# Nanobody variants against a DUF4160 protein

The target is a DUF4160 domain-containing protein from Bacteroidota.

Target sequence: MPTILIINGYRFYFYSADKNEPAHVHVEKGNGDAKIWLEPIIKPKYFNNYKAKEKKEIVEIVSKNYQLLIDKWYEFFRK

Starting nanobody, numbered sequentially rather than by an antibody scheme: QVQLQESGGGLVQAGGSLRLSCAASGNIDLLKQMGWYRQAPGKEREFVAAINTGGGTAYADSVKGRFTISRDNAKNTVYLQMNSLKPEDTAVYYCASLAGLYWGQGTQVTVSS

The two are predicted to dock like this:
């Protein structure tokens, strides 16, 4: 599972069990994890073991790095 | 942070149309995705539509084919064209940024039968 970013202790990485899934990113830090859709829009699918402030931080990081994450997704999975 | 100001709400008869606007300012990284949520009395807020700067859109099933979201990136303004309105569309409509992390004050839409 390639790690794309590590920011503020959050690890952003790709994992997809179904190669036809829309672009998304997985997040982990400590006991927390999350899955966030990137297309057609940024949409959290789930957050586990994160507080409200952490959820906000994660979504803000994804938004700031959106183009990098999208470009790396298609590079890794070849659309 | 961000500032979100909705306008364009009002009273309209069923079958009618309304166009909502949301003027946005502030941290541009937080405005790359904007959208609309709505809340009817006694109910939870629900997603309506969203658009990103690249033109990607998503809609709730209940509004597909009737509502159209658009944006003017130069003005940081997002629009919701609401056609074929139903009494069930009556709600306070909130402009939102970044998957609902930031909200405007809301604008009332009332659809009478």
């Amino acid at each position: 599972m390639p790690t794309i970013l590590i920011i503020n202790g959050y690890r952003f990485y790709f994992y997809s069990a179904d190669k036809n899934e829309p672009a998304h990113v997985h997040v982990e830090k400590g006991n927390g994890d999350a899955k966030i859709w990137l297309e057609p829009i940024i949409k959290p699918k789930y957050f586990n073991n994160y507080k409200a402030k952490e959820k906000k931080e994660i979504v803000e990081i994804v938004s700031k790095n959106y183009q990098l994450l999208i470009d790396k997704w298609y590079e890794f999975f070849r659309k | 942070q961000v500032q979100l100001q909705e306008s364009g709400g009002g009273l309209v008869q069923a079958g009618g149309s309304l166009r909502l606007s949301c003027a946005a300012s502030g941290n541009i990284d937080l405005l790359k995705q904007m959208g609309w949520y709505r809340q009817a009395p006694g109910k939870e807020r629900e997603f309506v539509a969203a658009i990103n700067t690249g033109g990607g859109t998503a809609y709730a099933d209940s509004v597909k084919g009737r509502f159209t979201i658009s944006r003017d990136n130069a003005k940081n303004t997002v629009y919701l064209q609401m056609n074929s309105l139903k009494p069930e569309d009556t709600a306070v409509y909130y402009c939102a940024s970044l998957a609902g992390l930031y909200w405007g004050q809301g604008t009332q839409v009332t659809v009478s039968s």

All structures and outcomes here are computed predictions that have not been checked by experiment.

## 1. I51L

The starting nanobody is the first template, and its CDR2 residue I51 only grazes target I41. With leucine there, the variant ranks about the same. L51 makes no steady contact with the target, so this conservative swap probably matters little to the interface. I51 stays.

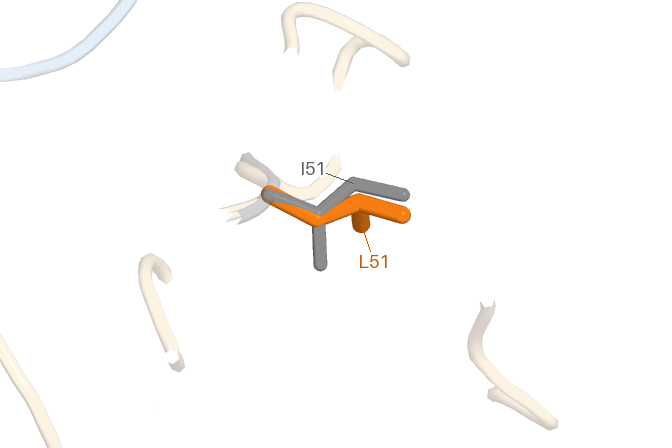
I51L is shown with the old side chain in gray and the new in orange; target residues, otherwise blue, are too distant to be drawn. Only one of the repeated predictions is pictured each time, with dashes for its possible hydrogen bonds; only those that persist from model to model count as bonds in the text.

## 2. L101H

Binder L101, in CDR3, rests against target K56 and V59. The histidine variant ranks lower and is dropped. It cannot be placed reliably on the target, perhaps because a polar ring is a poor partner for valine and the hydrocarbon stem of lysine.

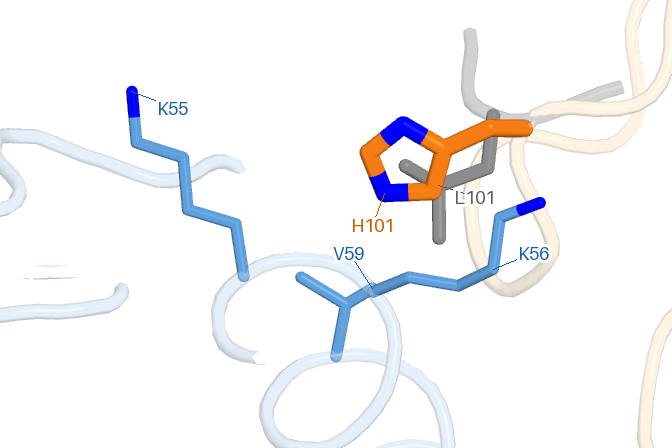
L101H is overlaid on the template's pose, beside target K55, K56 and V59.

## 3. Q33Y

In CDR1, Q33 lies against target I41 and I42 and hydrogen-bonds to the I42 backbone. The modelled interface deteriorates with tyrosine. No dependable pose emerges, but a rigid, bulky ring is unlikely to reproduce the amide's hydrogen bond. Q33 is retained.

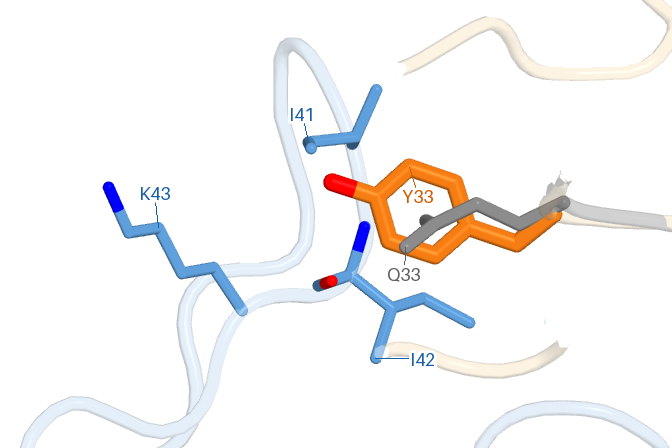
Q33Y is superimposed on the template's pose, near target I41, I42 and K43.

## 4. A58P

The methyl group of binder A58, in CDR2, touches target I41. Proline lowers the ranking and is not kept. The binding geometry becomes uncertain, possibly because proline restricts the backbone and removes its amide hydrogen.

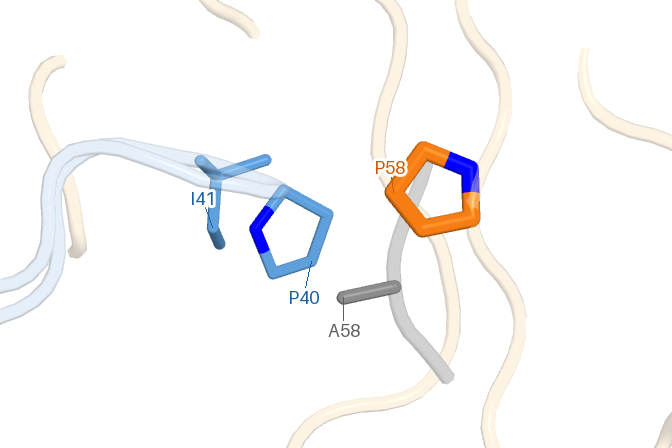
A58P appears beside target P40 and I41.

## 5. L30N+A58L

Binder L30, in CDR1, brushes target E60, while binder A58 meets target I41. This variant ranks below the template and is set aside. Its pose is unresolved. Lost hydrophobicity at position 30 or crowding at 58 could be responsible, and the pair does not separate them.

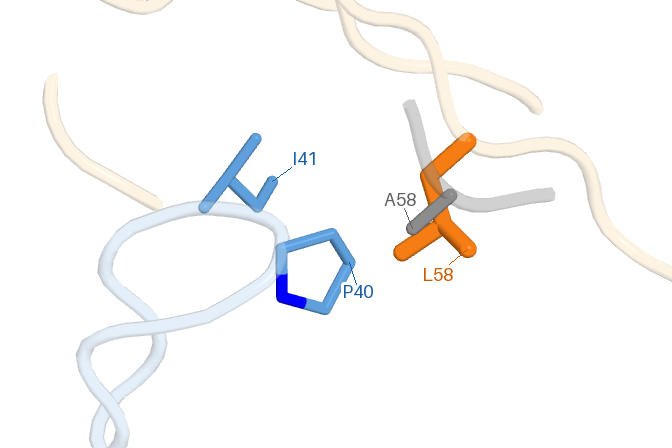
The A58L mutation is shown with target P40 and I41.

## 6. D29W

D29 in CDR1 contacts target K64 and forms a backbone hydrogen bond with target S63. Tryptophan leaves the ranking essentially unchanged. Both interactions persist, which suggests that neither needs a negative charge on this side chain. The template keeps D29.

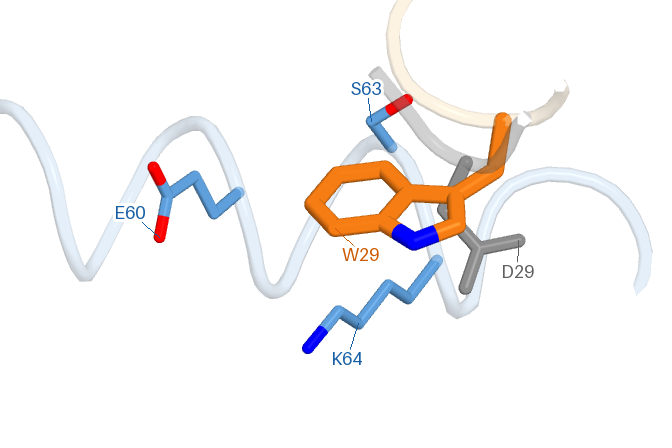
D29W is drawn with target E60, S63 and K64.

## 7. N52Y+Y102F

N52 in CDR2 hydrogen-bonds to the backbone of target P40, and Y102 in CDR3 to target E60. With both mutated, the modelled interface deteriorates. There is no trustworthy pose to inspect. The loss of the original hydrogen-bonding groups or the bulk of a ring at 52 may contribute, and neither mutation is kept.

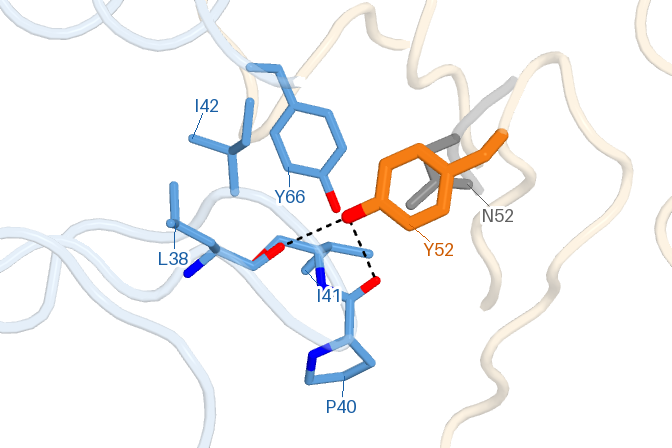
N52Y is shown among target L38, P40, I41, I42 and Y66.

## 8. L98F

Binder L98, in CDR3, sits against S63 on a target helix. With phenylalanine the modelled interface improves, and this variant becomes the template.

F98 reaches target I42 and Y66 as well as S63, so the flat ring plausibly fits this largely hydrophobic patch better than leucine does. The pose also shifts. Binder K32 gains a hydrogen bond to target Q67. Binder Q33 gains one to the backbone of target L38 but loses its packing against target I42, and binder L101 trades target K56 and V59 for K64.

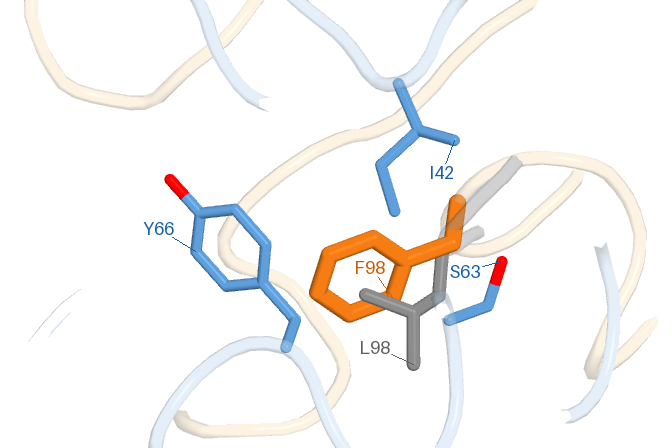
L98F is shown with target I42, S63 and Y66, the previous binder overlaid on the new pose.

## 9. K32A+G56R

K32 in CDR1 hydrogen-bonds to target Q67, and G56 in CDR2 just reaches target P40. The double mutant ranks lower, so the template stands. Its placement is too uncertain for contacts to explain the result or to implicate either mutation.

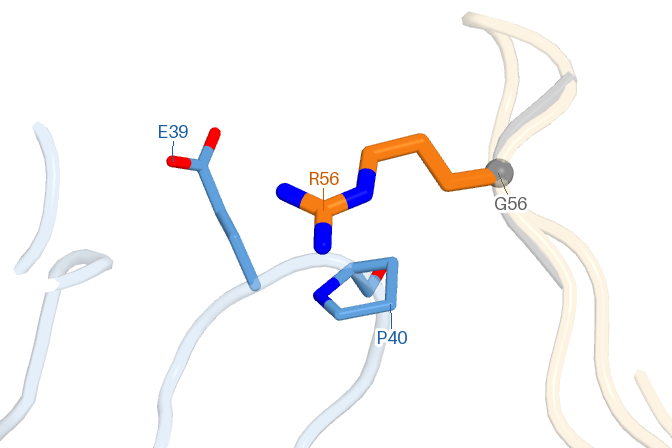
G56R is overlaid on the template's pose, next to target E39 and P40.

## 10. K32A+F98A

Alanine replaces both binder K32, which bonds to target Q67, and binder F98, which contacts target I42, S63 and Y66. The variant ranks far higher, and both mutations are carried forward.

The pose shifts again. Binder A32 settles against target Y66, while binder A98 only skims target V59 and S63. Binder D29 and Q33 regain their packing against target K64 and I42, respectively, and binder N52 adds a hydrogen bond to target Y66. The links from binder Q33 to target L38 and from binder L101 to target K64 disappear. Two small side chains may let the nanobody seat more snugly, though this variant cannot divide the credit between them.

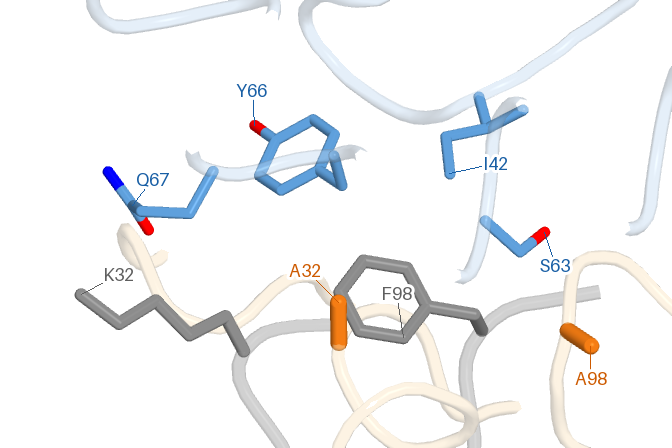
K32A+F98A is shown with target I42, S63, Y66 and Q67.

## 11. D29N+G56N

Binder D29 lies against target K64, and binder G56 has marginal contact with target P40 and I41. Two asparagines give a lower ranking and are discarded. N29 keeps the contact with target K64 and N56 meets target P40, but binder N52 loses its packing against target Y66. That indirect loss may be the cost, and either mutation could cause it.

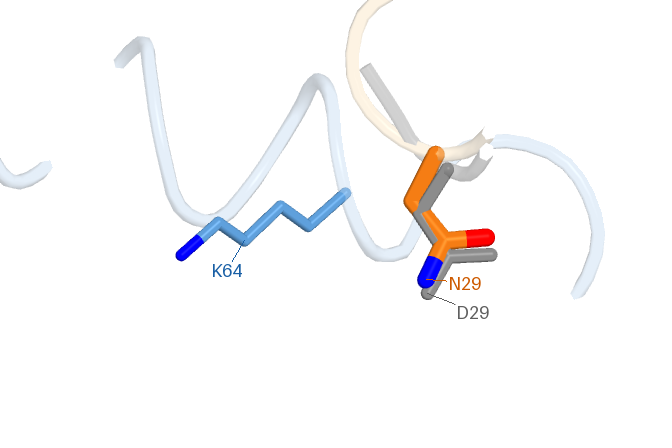
The D29N mutation appears next to target K64.

## 12. N52V

Binder N52 hydrogen-bonds to the target's P40 backbone and to Y66, against which it also rests. The modelled interface improves with valine, which joins the template. V52 gives up both hydrogen bonds and nestles against target I41 and Y66. A compact nonpolar group probably suits these neighbors better than an amide, which must shed water to make its bonds.

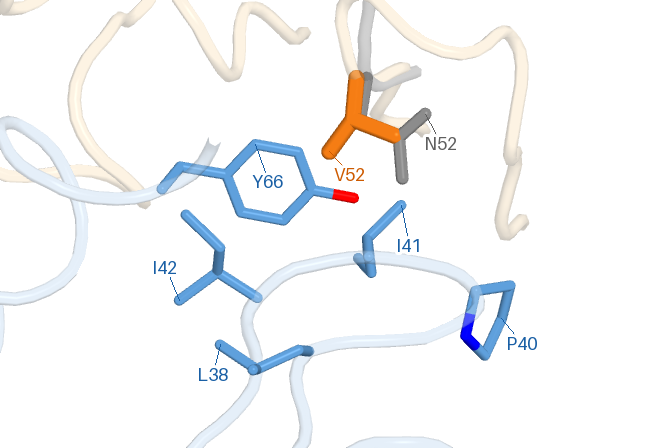
N52V is drawn among target L38, P40, I41, I42 and Y66.

## 13. T57A

T57 in CDR2 sits at the fringe of target P40 and I41. Shortening it to alanine makes no appreciable difference in rank. A57 is just as peripheral, suggesting that the threonine side chain contributes little. The template is unchanged.

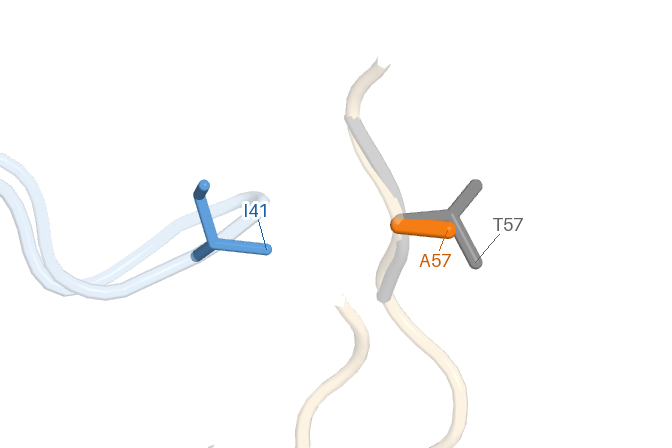
T57A is shown near target I41.

## 14. G56R+A58D

Binder G56 lightly touches target P40 and I41, and binder A58 leans on that same I41. The variant ranks level with the template and is not adopted. R56 contacts target E39 and P40, forming a salt bridge with E39, while D58 meets target P40 and I41. The added interactions may be offset by the cost of immobilizing arginine or of placing aspartate beside nonpolar residues.

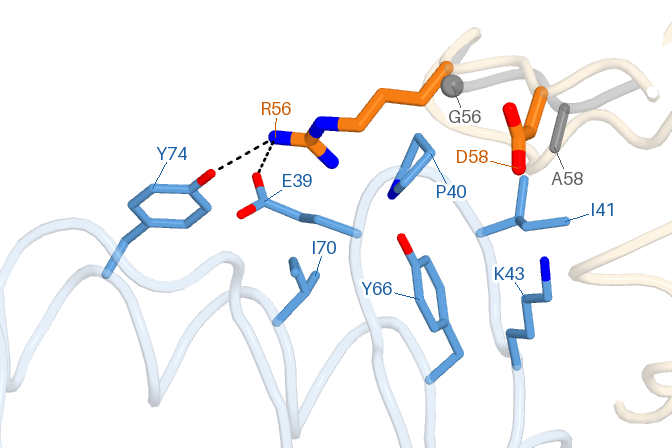
G56R+A58D is shown with target residues including E39, P40, I41 and K43.

## 15. A98L

Binder A98, in faint contact with target V59 and S63, reverts to the original leucine. The modelled interface deteriorates sharply, and A98 stays.

L98 presses against target V59 and S63, and binder A32 also picks up S63. However, binder F47 loses target I41 and binder A99 loses target I42. Leucine seems to prop the nanobody against the helix at the expense of the loop. Since phenylalanine also outranks leucine, in an earlier template, shape probably matters as well as size.

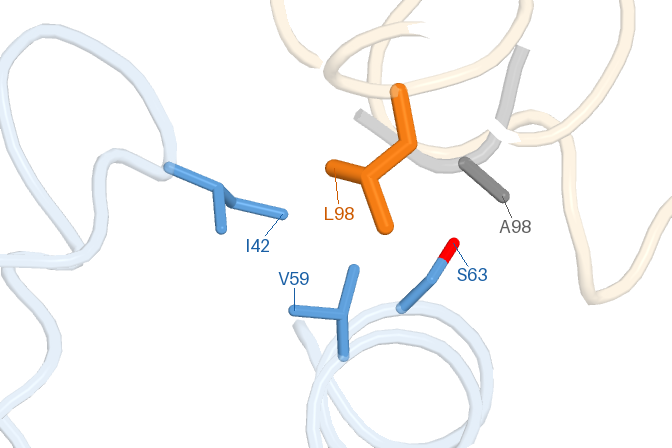
A98L is drawn with target I42, V59 and S63.

## 16. T57E

Glutamate replaces binder T57, which has only glancing contact with target P40 and I41. The ranking holds steady. E57 is no more engaged, and its charge probably remains in solvent. T57 is kept.

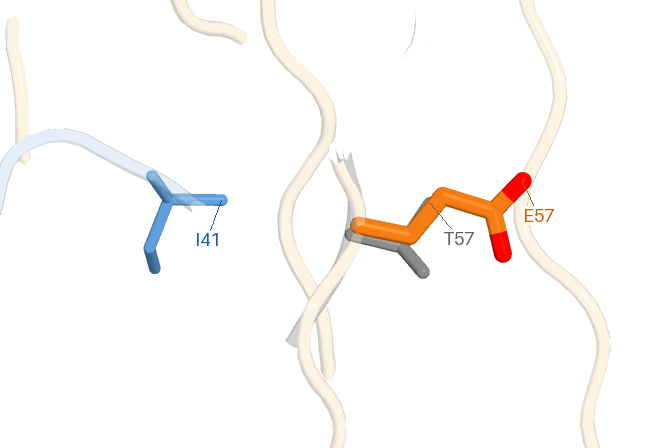
T57E appears near target I41.

## 17. L101Q

In the current template, binder L101 spans target K56, V59 and E60. Glutamine ranks lower and is rejected. Q101 keeps target K56 and V59 but loses E60, and its polar tip is presumably a poorer match for the hydrocarbon parts of these side chains.

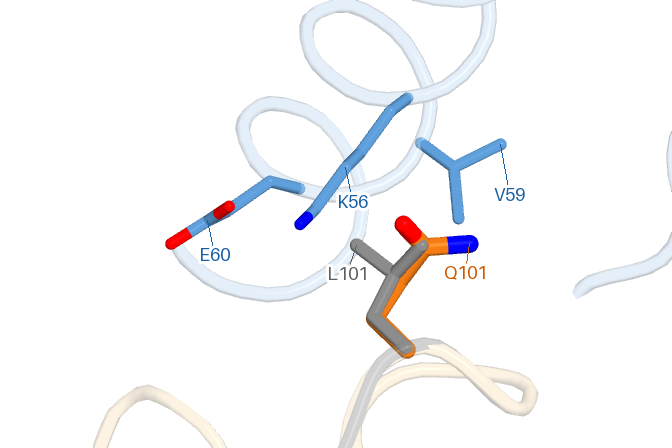
L101Q is shown beside target K56, V59 and E60.

## 18. L101P

Binder L101, lying across target K56, V59 and E60, now becomes proline. The variant ranks far lower, so leucine remains. P101 retains only target K56, although binder A32 gains contact with target S63. Proline likely lacks the reach to cover this helix face and may also distort CDR3.

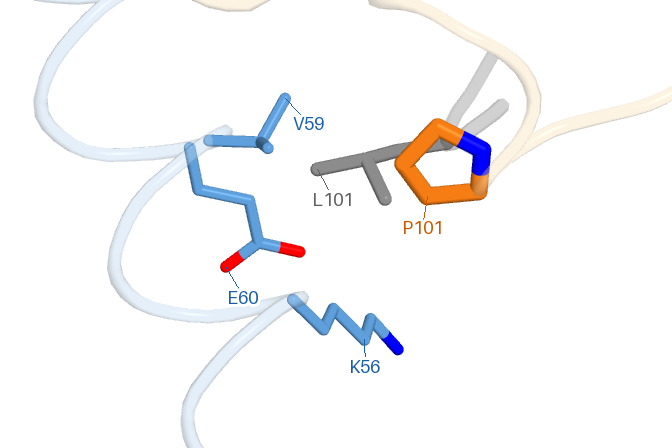
L101P is drawn with target K56, V59 and E60.

## 19. Y102F

Binder Y102 hydrogen-bonds to target E60, and phenylalanine removes its hydroxyl. The modelled interface fares about as well as before. F102 loses the bond and scarcely reaches target E60, which suggests that water can satisfy the glutamate about equally well. Y102 stays.

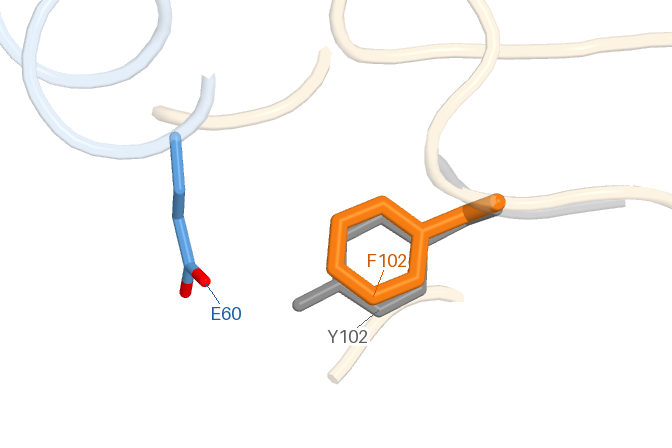
Y102F is shown next to target E60.

## The resulting design

The best design is variant 12, which differs from the start by K32A+N52V+L98A. It ranks far higher than the starting nanobody, and its interface is predicted with confidence.

Final sequence: QVQLQESGGGLVQAGGSLRLSCAASGNIDLLAQMGWYRQAPGKEREFVAAIVTGGGTAYADSVKGRFTISRDNAKNTVYLQMNSLKPEDTAVYYCASAAGLYWGQGTQVTVSS

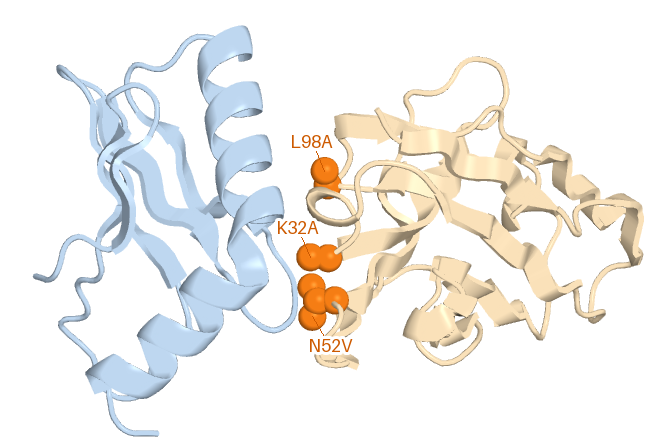
The final complex is shown with the target in pale blue, the binder in pale orange and the side chains that differ from the start as orange spheres.

## What this target wants from a binder

The predictions favor a compact, largely nonpolar surface that covers both the target's P40–I42 loop and its helical residues from K56 to Y66. Target I41 is the hub, surrounded by binder Q33, F47, A50, V52 and A58. Target I42 takes a backbone hydrogen bond from binder Q33 and contacts binder A99, while target Y66 meets binder A32 and V52. Binder L101 covers target K56, V59 and E60, and binder D29 and L30 extend the interface to target K64.

On the binder, the favored side chains are glutamine at 33, a small hydrophobic residue such as valine at 52, leucine at 101, and alanines at 32 and 98, with A32 supported only as part of that pair. Positions 51 and 57 look permissive, as does 29 with tryptophan. The hydroxyl at 102 appears dispensable, and a salt bridge from 56 brings no net gain when paired with A58D.

The predictions argue most strongly against leucine at 98 and proline at 101, and also against polar residues at 101, tyrosine at 33 and proline at 58. They favor side chains that let the target's loop and helix be held together, even when that means fewer hydrogen bonds.